Antibody variants against a DsrE family protein

The target is a DsrE family protein from Chloroflexota: MGQVMIHLSRGKEDVERATLAFVVANAGLTAGQDSTILLTLDAVWLATQGYTDGMQASDFAPLSNVISGFIANGGKVWVCGACAKPRAIDASHLIEGATMVGAVAAVEALVGGAQTLSF

The starting binder is an antibody Fv: VH: QVQLQQSGPRLVRPSQTLSLTCAISGDSVSNRTRFWSWIRQSPSRGLEWLGRTLVRSSISNYYAVSVKSRITVNPDTSRNQFTLQLNSVTPEDTALYYCARREIDIDLSLYFDYWGQGTLVTVSS VL: QSALTQPASVSGSPGQSITISCTGTSSDIGGYNFVSWYQQHPDKAPKVLLYDVSSRASGVSSRFSGSKSGNTASLTISGLQAEDQADYHCSSYAKNNEIVFGGGTKLTVL

Folding the sequences together gives this model.
């Protein structure tokens, strides 16, 4: 049984990329794998309350639905703390199911065998 | 065919723990794409989702905030079942309790496709 | 008290169409497209009719349709039949990662 880690570093500047990253992360869950999406840089905003309202790429479901579906299906949303702090984002700003993490957690997952794709 | 068969007591005294069991046939409680949930129904509040368990590399549980301090849902892979424990019950916990399955799918659907037969639990002195 | 508001009862005659409403907030029905509808006959467990607002579950008649506008979802049953007499429940995903239900609607077919 494997572990999938999807890395996403773009937010509202590329809604289609952000949406696809979550779609691929959810596909890991439907394949019976543990699936985590790691948000870095401006993508950390995607895990803040209300931020994704109205964001929708052509021919995709609304991004908020895709993110909520991923969490509801047992996906993990990891928010880079080093990226969140300069943006004045703390744990109280995050949507339910998102967790603030440090770089050590991501490195430990990779060393533990997590397979990754970056968007 | 997937079947969910419930068992447990029908009468529980206030302040005690309500315990129910849901036995699974035709599927596995350890199936990595299945959520196993407890839902209760009362005349005053209708259907009320209580929580669920998911078995993958570790057990992942999530509970409704209204019962989070009192509820535990445990999978049992050796008996292919899962249980509900609800502590410190009051008469307001009187309800028809259901276990139910939700499948993880690519469509991101969030519905319960198989339900147990229901267990009416009365909390009374 | 249920998280979503449904009328307590509705009625219709065979062959007519009826609509059952389900009203929530921007934190559930208004914010997501994860609305489901369940039919429940007496002494039976609920059975899913619709999911994702308007998608029919396997084996469900096209007489059942769903929609939503703002914070209100609707179930429409066309061509009413005697066997449609049942309780109907809506549900939605909510932003606190819970699934919330309406209080239920008793449909009487006259």
């Amino acid at each position: 049984m494997g572990q999938v880690m999807i890395h996403l570093s773009r937010g509202k500047e590329d809604v289609e990329r952000a949406t696809l990253a979550f779609v691929v992360a959810n596909a890991g869950l439907t394949a019976g794998q543990d699936s985590t999406i790691l948000l870095t840089l401006d993508a950390v905003w995607l895990a803040t309350q209300g931020y994704t309202d109205g964001m929708q790429a052509s021919d995709f479901a609304p991004l908020s639905n895709v993110i909520s579906g991923f969490i509801a299906n047992g996906g993990k949303v990891w928010v880079c703390g080093a990226c969140a702090k300069p943006r004045a984002i703390d744990a109280s700003h995050l949507i339910e199911g998102a967790t603030m993490v440090g770089a050590v957690a991501a490195v430990e997952a990779l060393v533990g065998g997590a397979q990754t794709l970056s968007f | 065919q997937v079947q969910l068969q419930q068992s447990g007591p029908r009468l529980v005294r206030p302040s005690q723990t309500l315990s129910l069991t849901c036995a699974i046939s035709g599927d596995s409680v350890s199936n990595r794409t299945r959520f196993w949930s407890w839902i209760r129904q009362s005349p005053s509040r209708g259907l009320e989702w209580l929580g669920r368990t998911l078995v993958r590399s570790s057990i992942s549980n999530y509970y409704a905030v209204s019962v989070k301090s009192r509820i535990t849902v445990n999978p049992d892979t050796s008996r292919n079942q899962f249980t509900l424990q609800l502590n410190s019950v009051t008469p307001e916990d009187t309800a028809l309790y259901y276990c139910a399955r939700r499948e993880i799918d690519i469509d991101l659907s969030l519905y319960f496709d198989y339900w147990g037969q229901g267990t009416l639990v009365t909390v009374s002195s | 008290q249920s998280a979503l508001t449904q009328p307590a009862s509705v009625s219709g005659s065979p062959g007519q169409s009826i609509t059952i409403s389900c009203t929530g907030t921007s934190s559930d029905i208004g914010g997501y497209n994860f609305v489901s509808w369940y039919q429940q006959h007496p002494d039976k467990a609920p059975k899913v009719l619709l999911y994702d607002v308007s998608s029919r579950a396997s084996g469900v008649s096209s007489r059942f349709s769903g929609s939503k506008s703002g914070n209100t979802a609707s179930l429409t049953i066309s061509g009413l039949q005697a066997e449609d007499q049942a309780d109907y429940h809506c549900s939605s995903y909510a932003k606190n990662n819970e699934i919330v239900f309406g209080g239920g609607t008793k449909l009487t077919v006259l």

The site is built around two helical stretches of the target, Asn26 to Thr30 and Ser64 to Asn73, with Met1, Gly32, Gln33, Asp34 and Glu96 around them. Numbering is sequential along each chain and follows no antibody scheme. Every structure and every effect on binding here is computed, and none has been measured. We compare each mutant with the working design, meaning the best one so far.

We begin with heavy-chain Arg56Leu, in CDR-H2. The arginine hydrogen-bonds to the backbone of target Leu29 and lies against Leu29, Gln33 and Asp34. Predicted affinity decreases sharply, and the antibody has no reliable placement. Leucine probably lacks the reach and polar tip that suit a patch of backbone carbonyls beside an acidic residue.

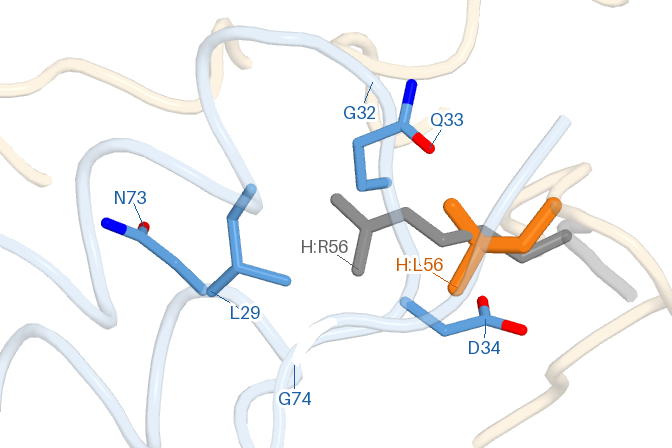
Heavy-chain Arg56Leu, with the old side chain in gray, the new one in orange, and target residues including Leu29, Gln33 and Asp34 in blue. Only one of the repeated predictions is pictured each time, with dashes for its possible hydrogen bonds; the text goes by what most predictions agree on, which may be fewer bonds.

Next is heavy-chain Leu110Trp, in CDR-H3, where the leucine rests on target Ala72. The mutant shows a decrease in predicted affinity. Tryptophan only grazes Ala72, and heavy-chain Arg56 loses hold of target Leu29, although light-chain Asn33 gains a hydrogen bond to target Asn65. The large ring may fit poorly and shift the antibody.

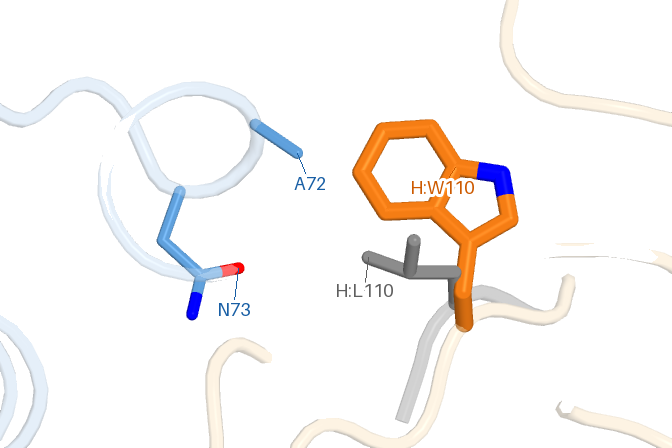
Heavy-chain Leu110Trp beside target Ala72 and Asn73.

On the light chain, we pair Asn33Asp in CDR-L1 with Asn97Gln in CDR-L3. Asn33 hardly reaches target Asn65, while Asn97 touches target Glu96 and hydrogen-bonds to its backbone. Predicted affinity increases, and both replacements enter the working design. Asp33 now sits against target Asn65 and hydrogen-bonds to it, and Gln97 trades Glu96 for target Ile71. A carboxylate is a good partner for an amide, and glutamine reaches farther than asparagine, so either could be helping.

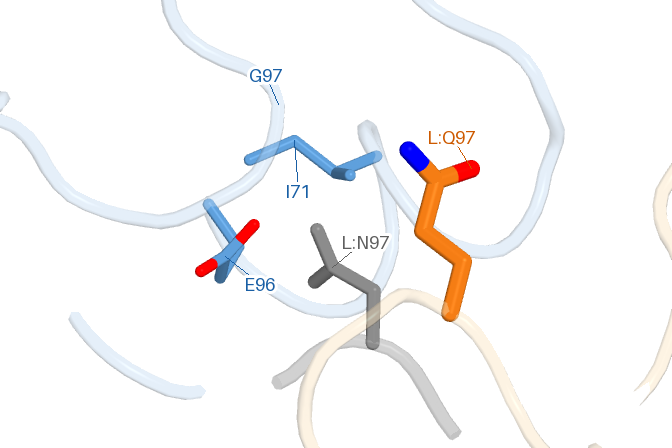
Light-chain Asn97Gln with target Ile71, Glu96 and Gly97.

Now take heavy-chain Arg56Asn with Leu110Val. The arginine bonds to the backbone of target Leu29 and touches Gln33 and Asp34, and the leucine meets target Ala72. There is a large decrease in predicted affinity, with no dependable structure to inspect. Both side chains become shorter and may fall short of their partners.

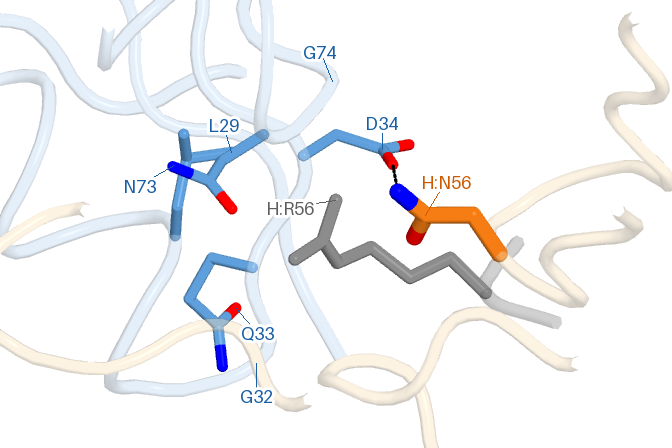
Heavy-chain Arg56Asn near target Leu29, Gln33 and Asp34.

In CDR-H1, heavy-chain Thr33Tyr comes with Phe35Tyr. The threonine contacts target Thr30, and the phenylalanine contacts target Asn73. Predicted affinity decreases steeply. The binding arrangement becomes uncertain, perhaps because the added bulk crowds the helices, but we cannot separate the two replacements.

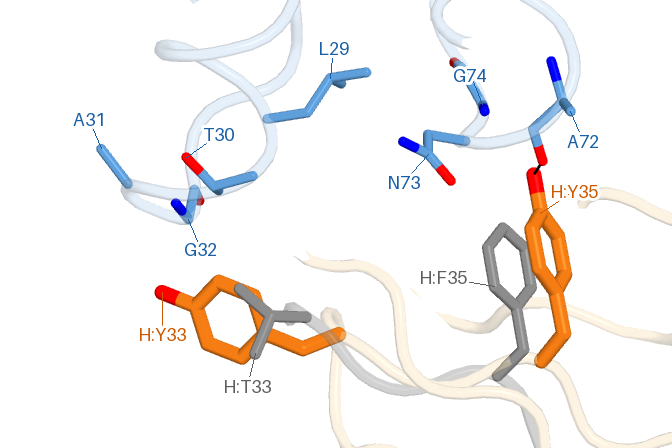
Heavy-chain Thr33Tyr and Phe35Tyr with target residues including Thr30 and Asn73.

Another heavy-chain pair is Arg32His in CDR-H1 and Asp105Thr in CDR-H3. Arg32 lies against target Met1 and Gly32, while Asp105 only brushes target Asn26, Thr30 and Asn73. Here predicted affinity increases, and we carry both forward. The new residues keep the same contacts, and heavy-chain Arg56 now reaches target Met1. The contacts explain little, though removing charges that lack a partner might lower the cost of shedding water.

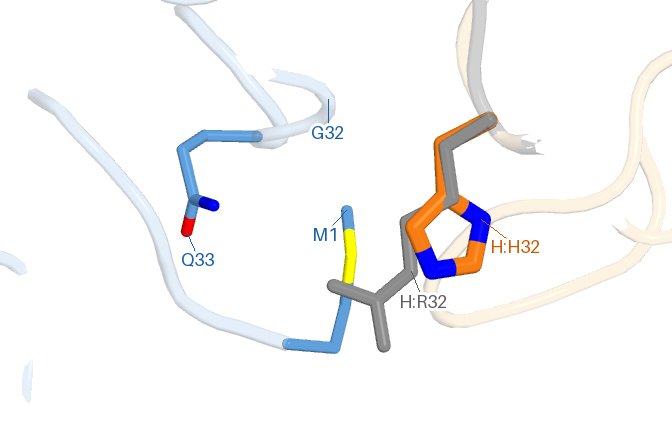
Heavy-chain Arg32His beside target Met1, Gly32 and Gln33.

Light-chain Phe34Tyr adds a hydroxyl to a CDR-L1 ring that covers target Ser68 and Gly69. The result is a decrease in predicted affinity. Tyrosine keeps those contacts and even adds a hydrogen bond to the backbone of target Asn65. Possibly that bond does not repay the cost of taking the hydroxyl out of water.

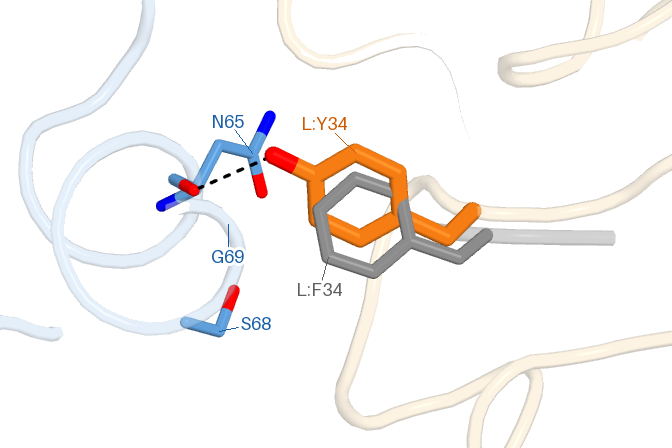
Light-chain Phe34Tyr with target Asn65, Ser68 and Gly69.

Heavy-chain Arg102Glu reverses a charge in CDR-H3, where the arginine hydrogen-bonds to the backbone of target Ala72. Predicted affinity decreases greatly. Glutamate finds no lasting partner, heavy-chain Ile104 loses target Leu29 and Thr30, and heavy-chain Ile106 also loses Thr30. New contacts from heavy-chain Arg52 to target Ala72 and heavy-chain Leu108 to target Asn26 do not compensate. The likely reason is that a backbone carbonyl needs a hydrogen-bond donor, which a carboxylate cannot supply.

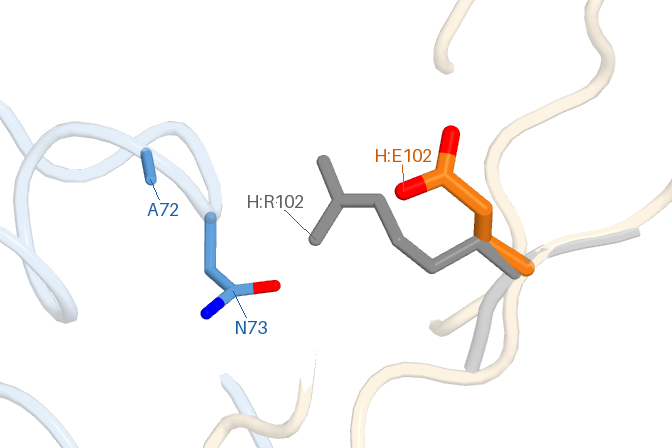
Heavy-chain Arg102Glu near target Ala72 and Asn73.

Consider heavy-chain Arg56Thr with Leu110Gly. At this stage the arginine rests on target Met1, Leu29 and Asp34, and the leucine on target Ala72. This mutant brings a steep decrease in predicted affinity and no trustworthy model of the complex. Both replacements remove contact surface, and glycine may also loosen CDR-H3.

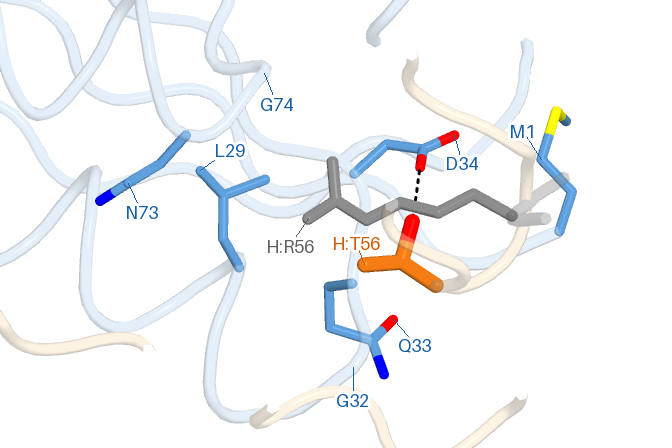
Heavy-chain Arg56Thr near target Met1, Leu29 and Asp34.

Heavy-chain Phe35Ile exchanges the ring lying against target Asn73 for a smaller, branched side chain. Predicted affinity increases, so isoleucine joins the working design. It still touches Asn73, while heavy-chain Leu108 gains target Asn26 and Val66, and light-chain Asp33 adds a hydrogen bond from its backbone to target Asn65. Light-chain Phe34 gives up target Ser68. The smaller residue seems to let the other loops settle more closely.

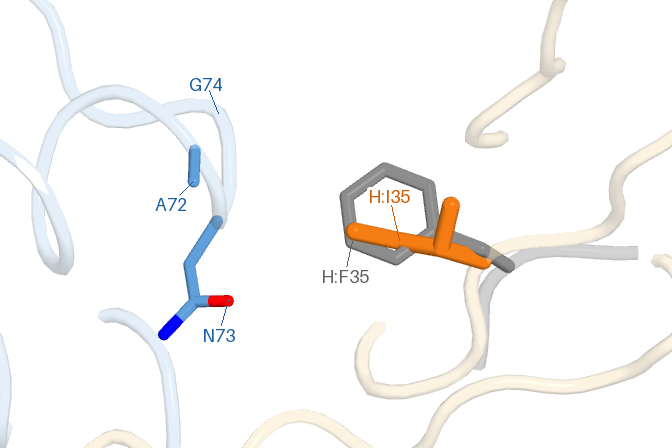
Heavy-chain Phe35Ile with target Ala72, Asn73 and Gly74.

We then combine heavy-chain Arg56Tyr with light-chain Phe34Thr. The arginine now hydrogen-bonds to the backbones of target Gln33 and Asn73, besides touching Met1, Leu29 and Asp34. The phenylalanine covers target Asn65 and Gly69. The decrease in predicted affinity is large, and no clear binding mode emerges. Losing the arginine's bonds, the light-chain ring, or both could account for it.

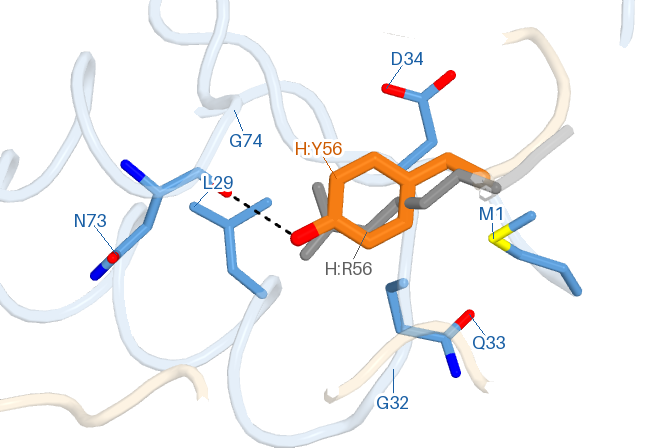
Heavy-chain Arg56Tyr near target Gln33, Asp34 and Asn73.

Heavy-chain Ser57Gly and Leu108Thr alter CDR-H2 and CDR-H3 together. The serine hydrogen-bonds to target Asp34, and the leucine spans target Asn26, Val66 and Gly69. Predicted affinity decreases. Gly57 merely skims target Met1, and Thr108 keeps only Gly69. These losses apparently outweigh new hydrogen bonds from heavy-chain His32 to the backbone of target Gly32, and from the heavy-chain Ile106 backbone to target Asn26.

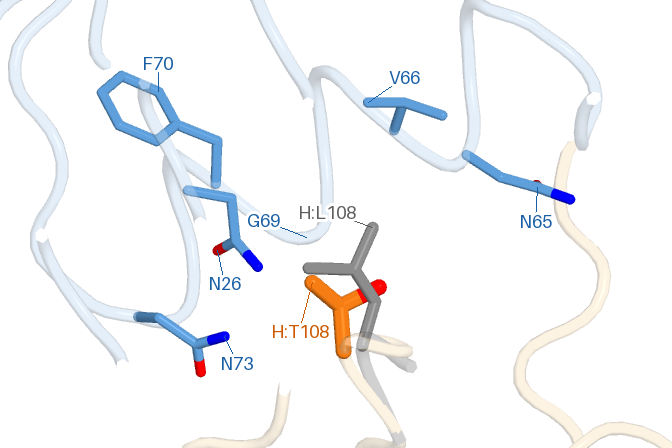
Heavy-chain Leu108Thr near target Asn26, Val66 and Gly69.

Within CDR-H2, heavy-chain Leu54Val accompanies Arg56Trp. The leucine has only glancing contact with target Asn73 and Gly74, while the arginine bridges the target's Gln33 and Asn73 backbones. Predicted affinity decreases by a wide margin, leaving the antibody's position unresolved. Tryptophan's rigid ring probably cannot reproduce that bridge, though the valine may contribute too.

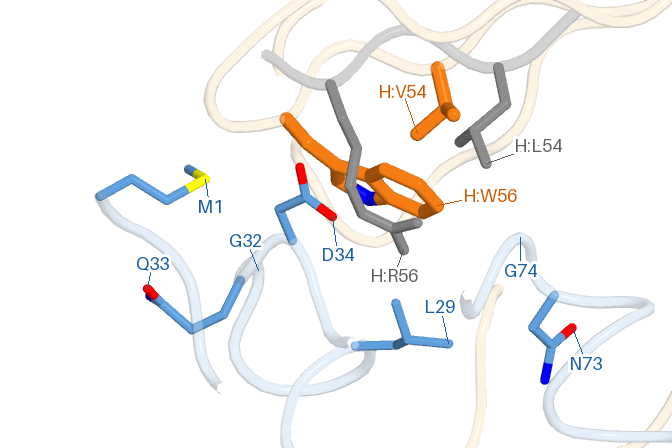
Heavy-chain Arg56Trp and Leu54Val near target Gln33, Asn73 and Gly74.

Heavy-chain Ile35Lys and Ile104Gln make a pair of hydrophobic positions polar. Both isoleucines touch target Asn73, and Ile104 also lies on target Leu29 and Thr30. We see a sharp decrease in predicted affinity, without a credible pose. Burying a charge or an amide where the antibody meets the two helices is plausibly costly.

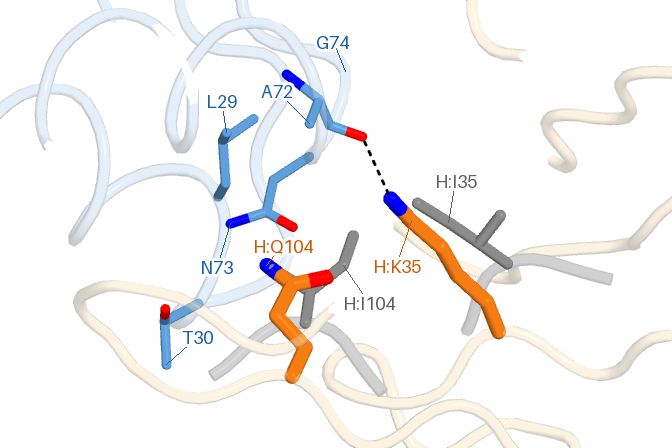
Heavy-chain Ile104Gln and Ile35Lys near target Leu29, Thr30 and Asn73.

Now heavy-chain Thr33Glu goes with light-chain Gln97Tyr. The threonine meets target Thr30, and the glutamine meets target Ile71 and Glu96. Predicted affinity decreases strongly. Yet both new residues keep those partners, glutamate adds a hydrogen bond to the backbone of target Gly32, and tyrosine touches target Ala72 and bonds to the Glu96 backbone. Heavy-chain Leu110 loses Ala72, perhaps displaced by the tyrosine, but the contacts do not readily explain so large an effect.

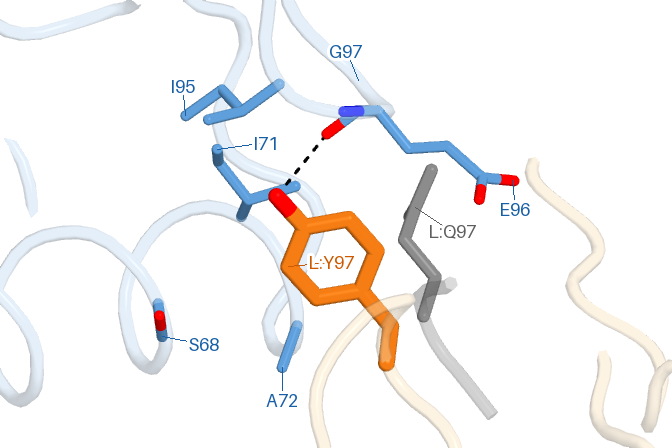
Light-chain Gln97Tyr near target Ile71, Ala72 and Glu96.

Heavy-chain Arg56Val is paired with Leu110Met. The arginine touches target Met1, Leu29 and Asp34 and bonds to the Gln33 and Asn73 backbones, and the leucine sits on target Ala72. For this mutant, predicted affinity decreases. Valine retains only Met1, methionine covers target Gly69 as well as Ala72, and light-chain Gln97 gains a hydrogen bond to the backbone of target Glu96. The loss is milder than in the other mutants lacking Arg56, so flexible methionine may compensate in part, although it is never tested alone.

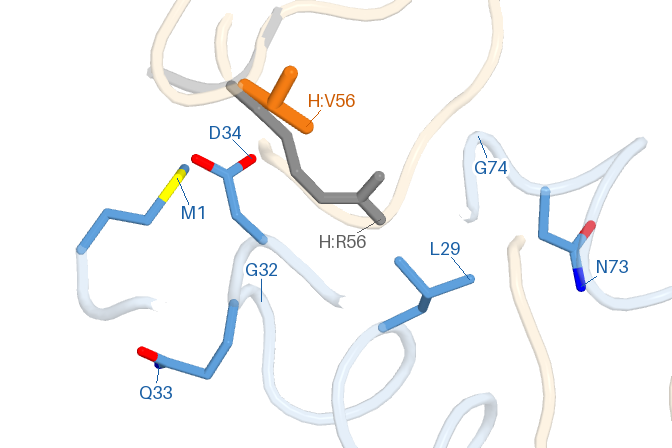
Heavy-chain Arg56Val near target Met1, Leu29 and Asp34.

The best design of the series therefore carries heavy-chain Arg32His, Phe35Ile and Asp105Thr, with light-chain Asn33Asp and Asn97Gln. Its predicted affinity is far higher than that of the start, and its interface is modelled with confidence.

Here is its sequence: VH: QVQLQQSGPRLVRPSQTLSLTCAISGDSVSNHTRIWSWIRQSPSRGLEWLGRTLVRSSISNYYAVSVKSRITVNPDTSRNQFTLQLNSVTPEDTALYYCARREITIDLSLYFDYWGQGTLVTVSS VL: QSALTQPASVSGSPGQSITISCTGTSSDIGGYDFVSWYQQHPDKAPKVLLYDVSSRASGVSSRFSGSKSGNTASLTISGLQAEDQADYHCSSYAKNQEIVFGGGTKLTVL

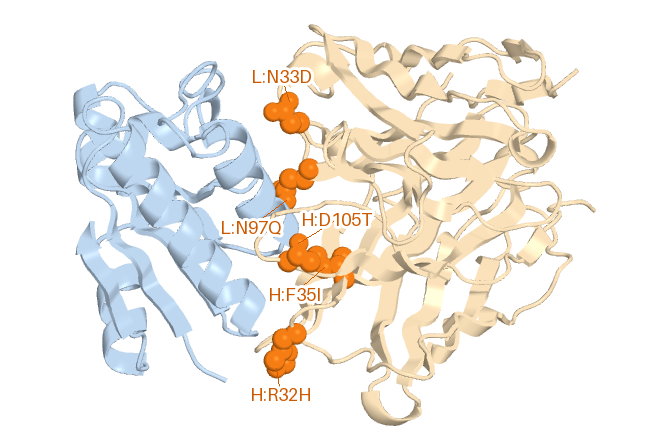
The whole final complex, with the target in pale blue, the binder in pale orange, and the side chains that differ from the start as orange spheres.

So what does this target want from a binder? The predictions favor long hydrogen-bond donors facing its backbone: heavy-chain Arg56 at target Gln33 and Asn73, and heavy-chain Arg102 at target Ala72. Single replacements support the importance of both. Across the helices they favor medium-sized aliphatic side chains, namely heavy-chain Ile35, Ile104, Ile106, Leu108 and Leu110. The evidence is most direct at 35 and 110, where these outperform the aromatic residues tried, while the case for Ile106 rests on contacts alone.

Around that core, the favored design has light-chain Phe34 over target Gly69, light-chain Asp33 at target Asn65, light-chain Gln97 beside target Ile71 and Glu96, and heavy-chain Ser57 at target Asp34. Heavy-chain His32 and Thr105 are favored as a pair. The predictions argue against removing either key arginine, enlarging heavy-chain Leu110 to tryptophan, or adding a hydroxyl to light-chain Phe34. Less directly, they disfavor a more polar core and a large or charged residue at heavy-chain position 33. An extra hydrogen bond alone is no reason to expect tighter binding here.